Q: What is the target, and where does the binder sit?

A: It is a Maritimibacter protein containing a lysozyme inhibitor LprI-like N-terminal domain, and the sequence may cover only that domain. The binder, a nanobody, is modelled against a mostly helical site with a few loop residues.

Q: The target sequence is: MMRFLIASFCLLATPAVAQDLTYDFAHSRDCIAATDDWFEKLQCIGTSANRCMEDTEGGYSTVGTGACIWAEYEDWDAELNALYGPLRERLANDDKVNEMPVSTSDALRDAQRAWIPWRDAACAFERSKWGGGTGGGPAEAGCLMQMTAERALSLRNELEFH

The starting nanobody is: QVQLVETGGGLVQAGGSLRLSCAASGNISSIYRMGWYRQAPGKQRELVAAIYRRGFTLYADSVQGRFTISRDNAKNAVYLQMNSLTPEDTAVYFCNANIRSSPGTSDGYDYWGQGTQVTVSS

A model of the two together, with the target as the first chain:
């Protein structure tokens, strides 16, 4: 199975030569950990992407900018997914213990299901403003990183409150 | 409300340079992106350069390598350095600010300057 997947990647590898990024999510994570202020935490988003652009050969090119931003977006997406499950469980337990007439856990599920296509559409709209030019991809990635990070921080705040 | 004031347009010979300035005032804390659009006679307005809240910059393919956008956070201003100008760069240039008001909202409002004419003669 895995040997065949590797062989299939040969057809996709032409212009997608893996760029060696000097990237570390800890820059953003440590920035956030250094403050309790919500708005200061929001300013930390993109710190790892910016360091990646500075530290990577060609990092400020359009391709390098997009790659560095995408790497931080992927880390925020992973953070969001890691927070969602435990938060759903916490809310479901609290709903039972407090005999809630409306499930807050189900409300979170429904909110997240609505939010994902909204984020994707909003970021496709930001991309479209570049008229098909090479700036569109990095613009979309920046939008995805920002919105996903904001959502992950919001769910983290909810989980820590409970 | 965001108010945008452009300066620096004018007439220049091909191969020359101009520097546009745009100062933002009002409720600027929610600005997600600032940049420059241009509109030549009979053409659609196009986004030529932007600087995003996180500091990264992007350019239209037609100006990449010739134009540089920068930001002065103390003055709430952005600048467009335009080098190696050609007659095809002749347009009205508009400063733009895109506002995102809070988490969970995207596409706030676009605010526009009045525009400044750039004319590149051969």
């Amino acid at each position: 199975m895995m040997r065949f997947l590797i062989a299939s990647f040969c057809l996709l590898a032409t212009p997608a030569v893996a760029q060696d990024l000097t990237y570390d999510f800890a820059h953003s994570r440590d920035c956030i950990a250094a403050t309790d202020d919500w708005f200061e935490k929001l300013q930390c988003i993109g710190t790892s992407a910016n360091r990646c652009m500075e530290d990577t050969e060609g990092g400020y090119s359009t391709v390098g900018t997009g790659a560095c931003i995408w790497a931080e977006y992927e880390d925020w997406d992973a953070e969001l997914n890691a927070l969602y499950g435990p938060l759903r469980e916490r809310l479901a337990n609290d709903d039972k213990v407090n005999e809630m007439p409306v499930s807050t856990s189900d409300a979170l599920r429904d909110a997240q299901r609505a939010w994902i296509p909204w984020r994707d559409a909003a970021c496709a709209f930001e991309r479209s403003k570049w008229g098909g030019g090479t700036g569109g991809g990095p613009a979309e990635a920046g939008c995805l990183m920002q919105m996903t990070a904001e959502r992950a921080l919001s769910l983290r705040n909810e989980l820590e409150f409970h | 409300q965001v108010q945008l004031v452009e300066t620096g347009g004018g007439l220049v010979q091909a191969g020359g340079s101009l520097r546009l300035s745009c100062a933002a005032s009002g409720n600027i804390s929610s600005i997600y992106r600032m940049g420059w659009y241009r509109q030549a006679p009979g053409k659609q307005r196009e986004l030529v350069a932007a600087i995003y809240r996180r500091g990264f910059t992007l350019y239209a393919d037609s100006v990449q390598g010739r134009f540089t956008i920068s930001r002065d956070n103390a003055k709430n201003a952005v600048y467009l350095q335009m080098n190696s100008l050609t007659p095809e760069d002749t347009a009205v240039y508009f400063c733009n600010a895109n506002i995102r008001s809070s988490p969970g909202t995207s596409d706030g409002y676009d605010y526009w300057g009045q525009g400044t004419q750039v004319t590149v003669s051969s």

How should I read the comparisons?

A: Each candidate is compared with the parent sequence, the best design so far. Structures and the effects of mutations all come from computer prediction, and none is measured. Numbering runs sequentially along each chain, without an antibody scheme.

Q: What does R to N at position 54 do?

A: This CDR2 arginine hydrogen bonds to the backbone of target L42, Q43 and I45, while its own backbone bonds to target N50. The candidate is predicted to bind more tightly and becomes the parent sequence. Asparagine keeps the N50 bond and rests against target G46, and binder Y52 gains packing on target E126. A shorter, uncharged side chain probably fits more easily.

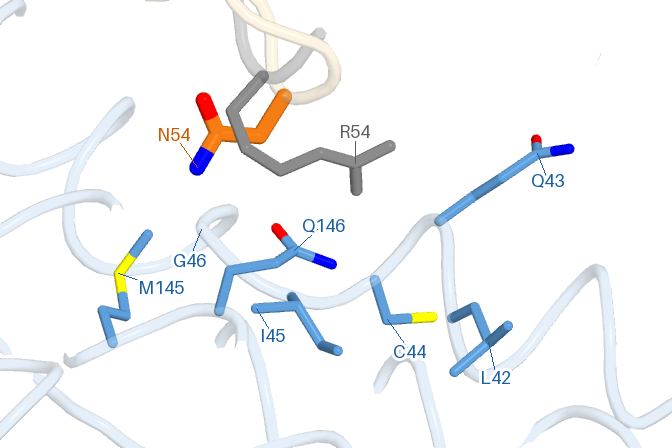
R to N at position 54 near target Q43, I45 and G46, with the old side chain gray, the new one orange and target residues blue. Each close-up shows one of several predicted models, with close polar atoms joined by dashes; the text follows the consensus of the predictions, so the two can differ.

Q: What about R to K at position 53, N to A at position 54, S to I at position 101 and S to G at position 102?

A: Binder R53 forms a salt bridge with target E150, N54 contacts target G46 and N50, and both CDR3 serines graze target W118. The modelled interaction gets stronger, and all four mutations carry forward. K53 loses the salt bridge, A54 keeps the N50 bond, and G102 brushes target A122 and F125. I101 packs against target Q146 and M147, which may help, though no mutation is isolated.

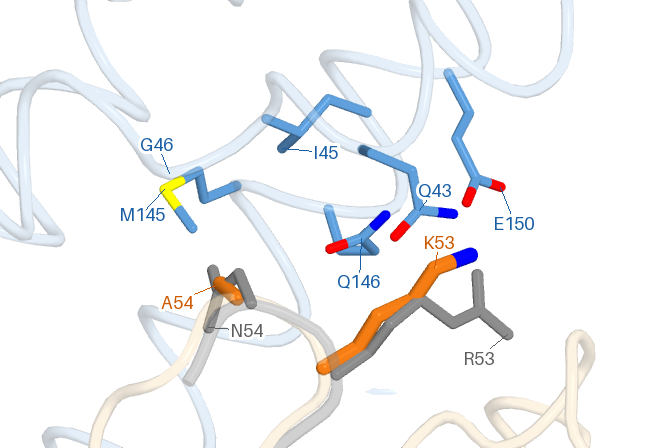
N to A at position 54 and R to K at position 53, near target Q43, G46 and E150.

Q: And L to M at position 58, Y to I at position 59 and G to I at position 102?

A: Binder L58 lies against target W130, P138 and A139, while Y59 and G102 make only glancing contacts. Predicted binding is weaker, so the parent sequence stays. Methionine trades A139 for target G135, I102 finds no lasting partner, and binder F56 loses target T65. Disturbed CDR2 packing is a plausible cause.

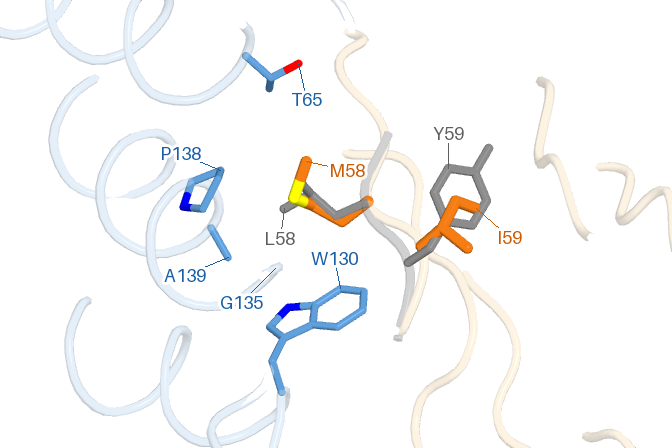
L to M at position 58 and Y to I at position 59, near target W130, G135 and P138.

Q: Take R to H at position 33, Y to D at position 52, L to V at position 58 and Y to F at position 59.

A: Binder R33, in CDR1, pairs with target E126, and Y52 hydrogen bonds to target E126 and W130. L58 packs on W130, which Y59 skims. This candidate is predicted to bind far more weakly and is dropped. No reliable pose emerges. Aspartate may repel E126, but the blame cannot be divided.

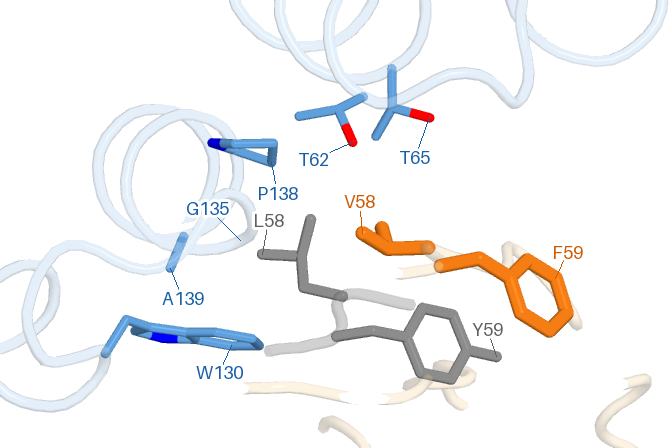
L to V at position 58 and Y to F at position 59, near target W130, P138 and A139.

Q: What about Y to K at position 52 alone?

A: The tyrosine bonds to target E126 and W130 and also packs on E126. The modelled interaction gets much weaker, with no dependable pose, so tyrosine stays. Lysine could in principle pair with glutamate, but apparently cannot replace a rigid ring carrying a hydroxyl.

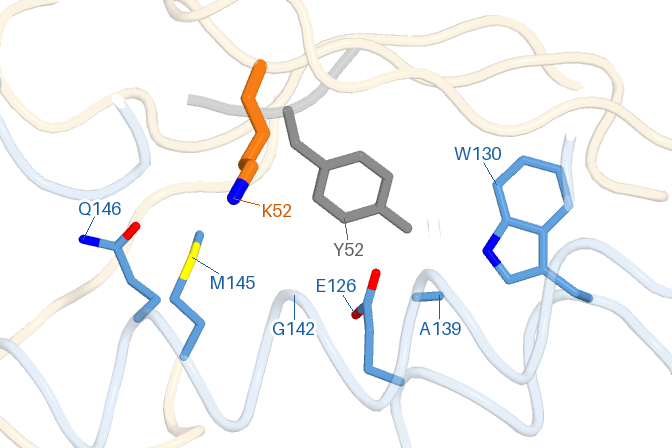
Y to K at position 52, laid onto the parent pose near target E126 and W130.

Q: And I to V at position 101?

A: The isoleucine sits against target Q146 and M147. Predicted binding is about the same, and the parent sequence is kept. Valine only brushes target W118, suggesting that isoleucine's packing is not essential.

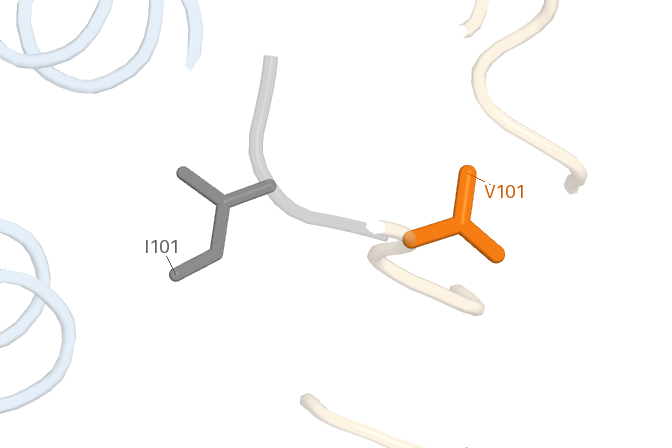
I to V at position 101, with the parent binder laid onto the new pose and no target residue close enough to draw.

Q: What happens with A to R at position 54?

A: Alanine's backbone bonds to target N50. With arginine, the nanobody is predicted to bind much more weakly, so alanine stays. Arginine keeps that bond, adds hydrogen bonds to target L42, Q43 and Q146, and packs on Q43 and I45. These contacts do not explain the loss; accommodating a long, charged side chain may cost more than they repay.

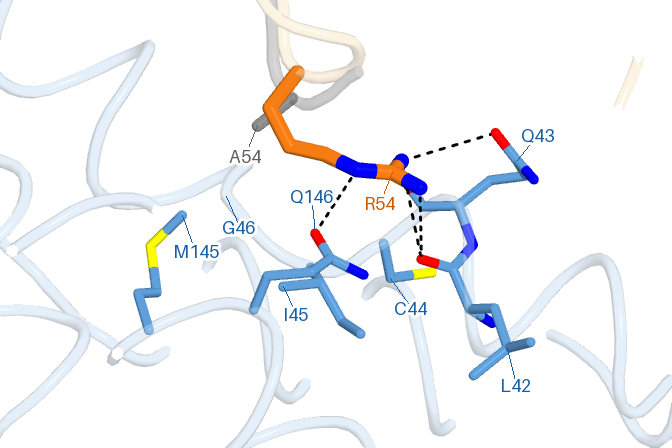
A to R at position 54, near target L42, Q43, I45 and Q146.

Q: How about A to I at position 50, Y to K at position 52 and I to Y at position 101?

A: Binder A50 and Y52 both meet target W130, and I101 meets target Q146 and M147. The modelled interaction weakens sharply, and the candidate is discarded. Its pose is uncertain. Lysine at 52 has this effect alone, so little can be learned about the other mutations.

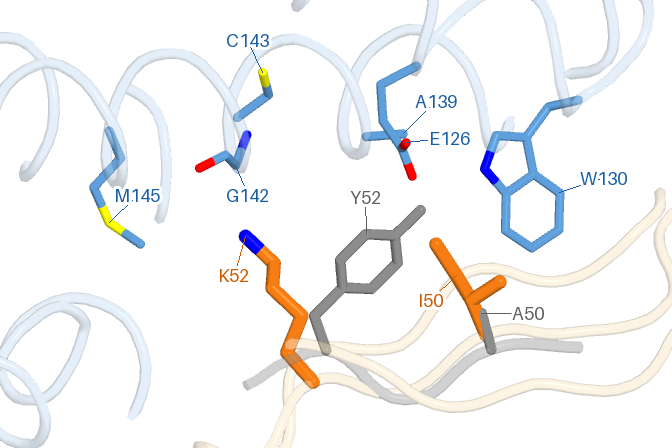
Y to K at position 52 and A to I at position 50, laid onto the parent pose near target E126 and W130.

Q: And Y to F at position 52, G to N at position 55 and I to Y at position 101?

A: Binder Y52 and I101 have those same partners, and G55 grazes target N50. Predicted binding is far weaker, leaving the parent sequence in place. F52 merely brushes target A139, N55 still grazes N50, and Y101 has no stable contact. Losing the hydroxyl at 52, and with it the hydrogen bonds, is a likely but unisolated cause.

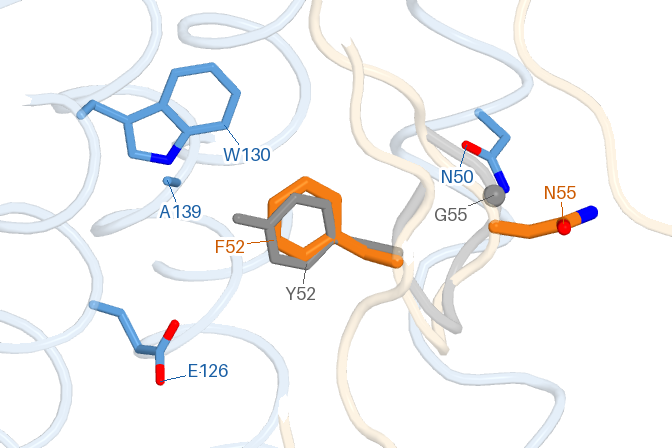
Y to F at position 52 and G to N at position 55, near target N50, E126, W130 and A139.

Q: What does Y to T at position 59 do?

A: This tyrosine only skims target W130. The modelled interaction is essentially unchanged, and the mutation is not adopted. Threonine skims W130 too, so the ring seems unnecessary.

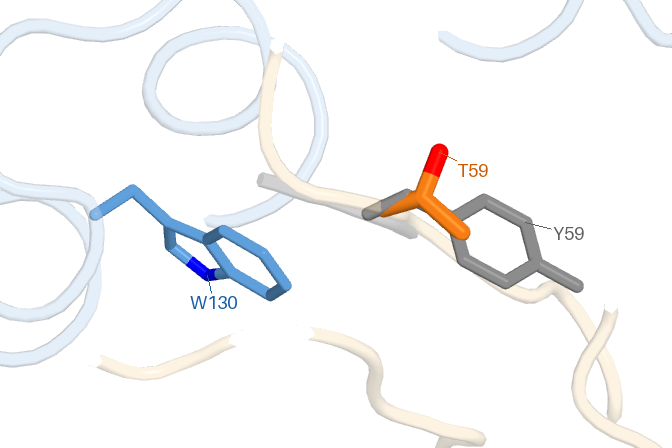
Y to T at position 59, near target W130.

Q: And P to I at position 103?

A: This CDR3 proline rests on target F125. The candidate is predicted to bind about as tightly, and proline stays. Isoleucine touches F125 only lightly, and binder Y52 stops packing on target E126, so neither packing contact appears decisive.

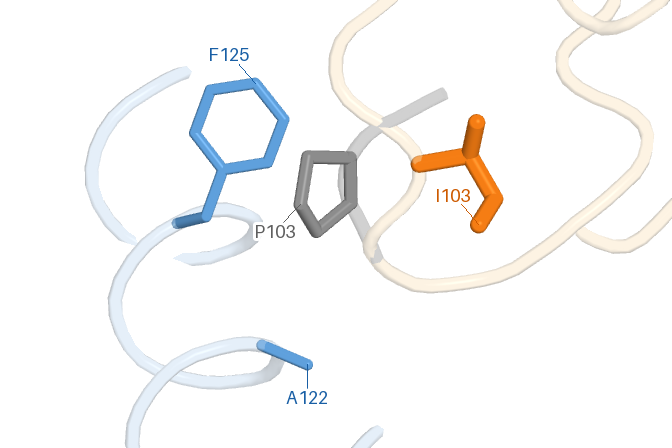
P to I at position 103, near target A122 and F125.

Q: What about F to W at position 56?

A: This CDR2 phenylalanine nestles among target M53, T65, I69 and G142. Predicted binding becomes much weaker, so it is retained. Tryptophan loses T65 and reaches target A139, and the pose shifts. The larger ring probably overfills this mostly nonpolar pocket.

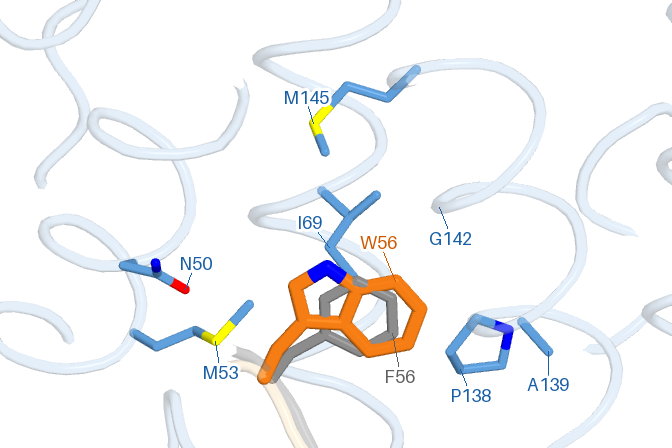
F to W at position 56, near target M53, I69, A139 and G142.

Q: And F to T at position 56?

A: Phenylalanine occupies the pocket just described. The modelled interaction gets far weaker, and the mutation is rejected. No trustworthy pose results. Threonine is probably too small and polar, which together with tryptophan suggests a need for a close fit.

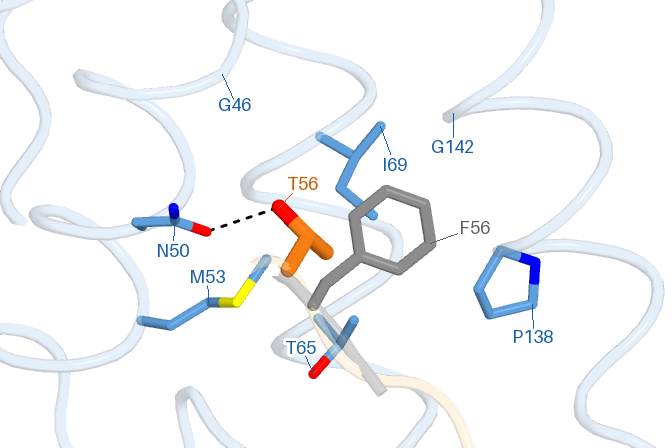
F to T at position 56, near target M53, T65, I69 and G142.

Q: What does R to G at position 33 do?

A: The arginine forms a salt bridge with target E126, close to the positive target K129. Predicted binding hardly changes, and the parent sequence stands. Glycine makes no lasting contact, and binder Y52 also loses E126. Relief of repulsion from K129 may offset the lost attraction.

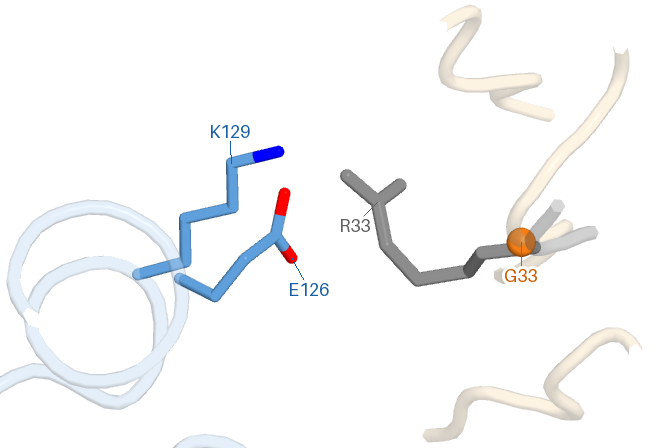
R to G at position 33, near target E126 and K129.

Q: Consider S to L at position 29, K to G at position 53 and A to N at position 54.

A: Binder S29 has no regular partner, K53 grazes target Q43 and Q146, and A54 bonds to target N50. This candidate is predicted to bind more weakly and is set aside. L29 brushes target F39, G53 loses contact, N54 keeps the backbone bond, and binder R100 gains a salt bridge with target E150. The contacts offer no clear explanation.

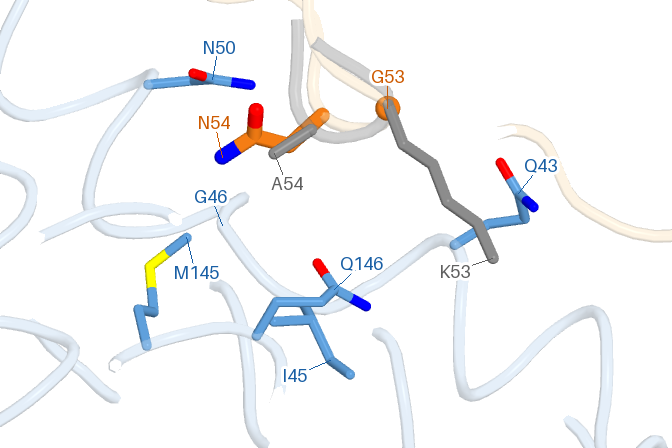
A to N at position 54 and K to G at position 53, near target Q43, N50 and Q146.

Q: How about I to P at position 99, S to G at position 106 and D to S at position 110?

A: None of these CDR3 residues steadily touches the target in the parent sequence. The modelled interaction gets stronger, and all three mutations carry forward. The new residues lack steady contacts too, but binder I101 gains target C143, while Y52 loses target E126. The effect may be indirect, through loop shape or the removed negative charge.

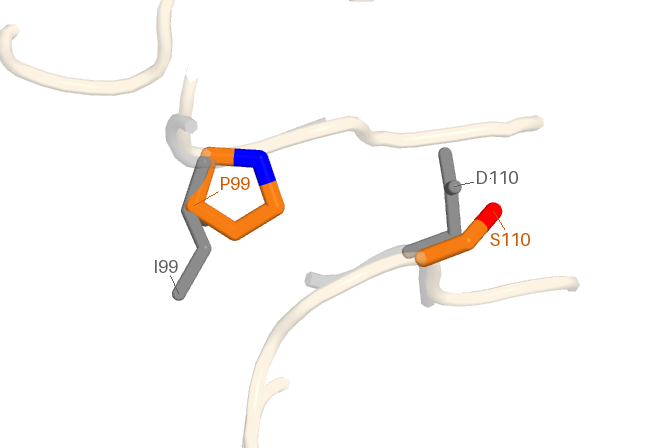
I to P at position 99 and D to S at position 110, with no target residue close enough to draw.

Q: And Y to V at position 32, Y to I at position 52 and Y to L at position 109?

A: Binder Y32 packs on target E126 and Q146 and bonds to the backbone of target C143. Y52 hydrogen bonds to target W130, and Y109 to target K129. The candidate is predicted to bind far more weakly and is not kept. No convincing pose remains. Aliphatic side chains cannot make tyrosine's hydrogen bonds, which may explain this, though individual shares are unknown.

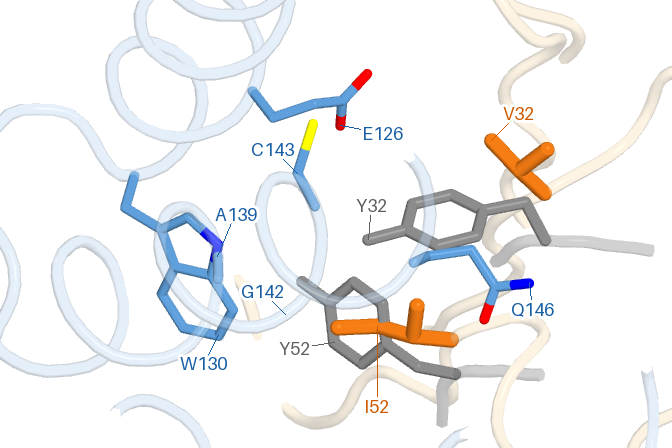
Y to V at position 32 and Y to I at position 52, near target E126, W130, C143 and Q146.

Q: Which design is best overall?

A: The one with K53, A54, P99, I101, G102, G106 and S110. It has a confidently modelled interface and is predicted to bind far more tightly than the starting nanobody.

Its sequence is: QVQLVETGGGLVQAGGSLRLSCAASGNISSIYRMGWYRQAPGKQRELVAAIYKAGFTLYADSVQGRFTISRDNAKNAVYLQMNSLTPEDTAVYFCNANPRIGPGTGDGYSYWGQGTQVTVSS

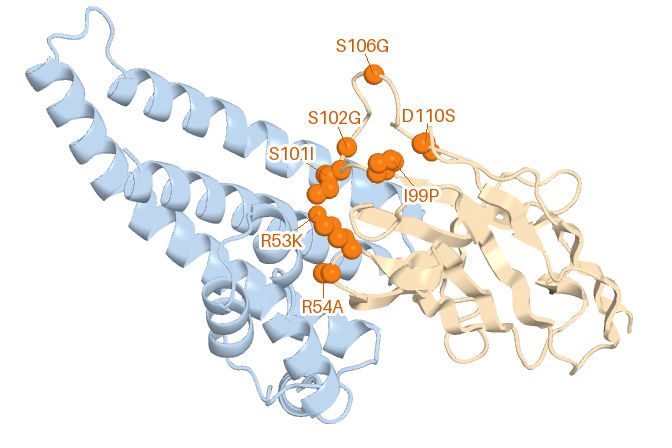
The whole final complex, with the target pale blue, the binder pale orange and side chains that differ from the start as orange spheres.

Q: What does this target want from a binder?

A: The predictions favor a well-fitted CDR2: phenylalanine at 56 among target M53, T65, I69 and G142, tyrosine at 52 hydrogen bonding to target W130, and a small residue at 54 beside target N50. Binder L47, A50 and L58 add nonpolar packing around W130. Binder Y32, D61 and Y109 supply hydrogen bonds, though none of these supporting residues is tested alone. Positions 33, 59, 101 and 103 tolerate the single substitutions tried. The predictions argue against arginine at 54, tryptophan or threonine at 56, and replacing tyrosine at 52, and extra hydrogen bonds or salt bridges do not reliably strengthen the modelled interaction.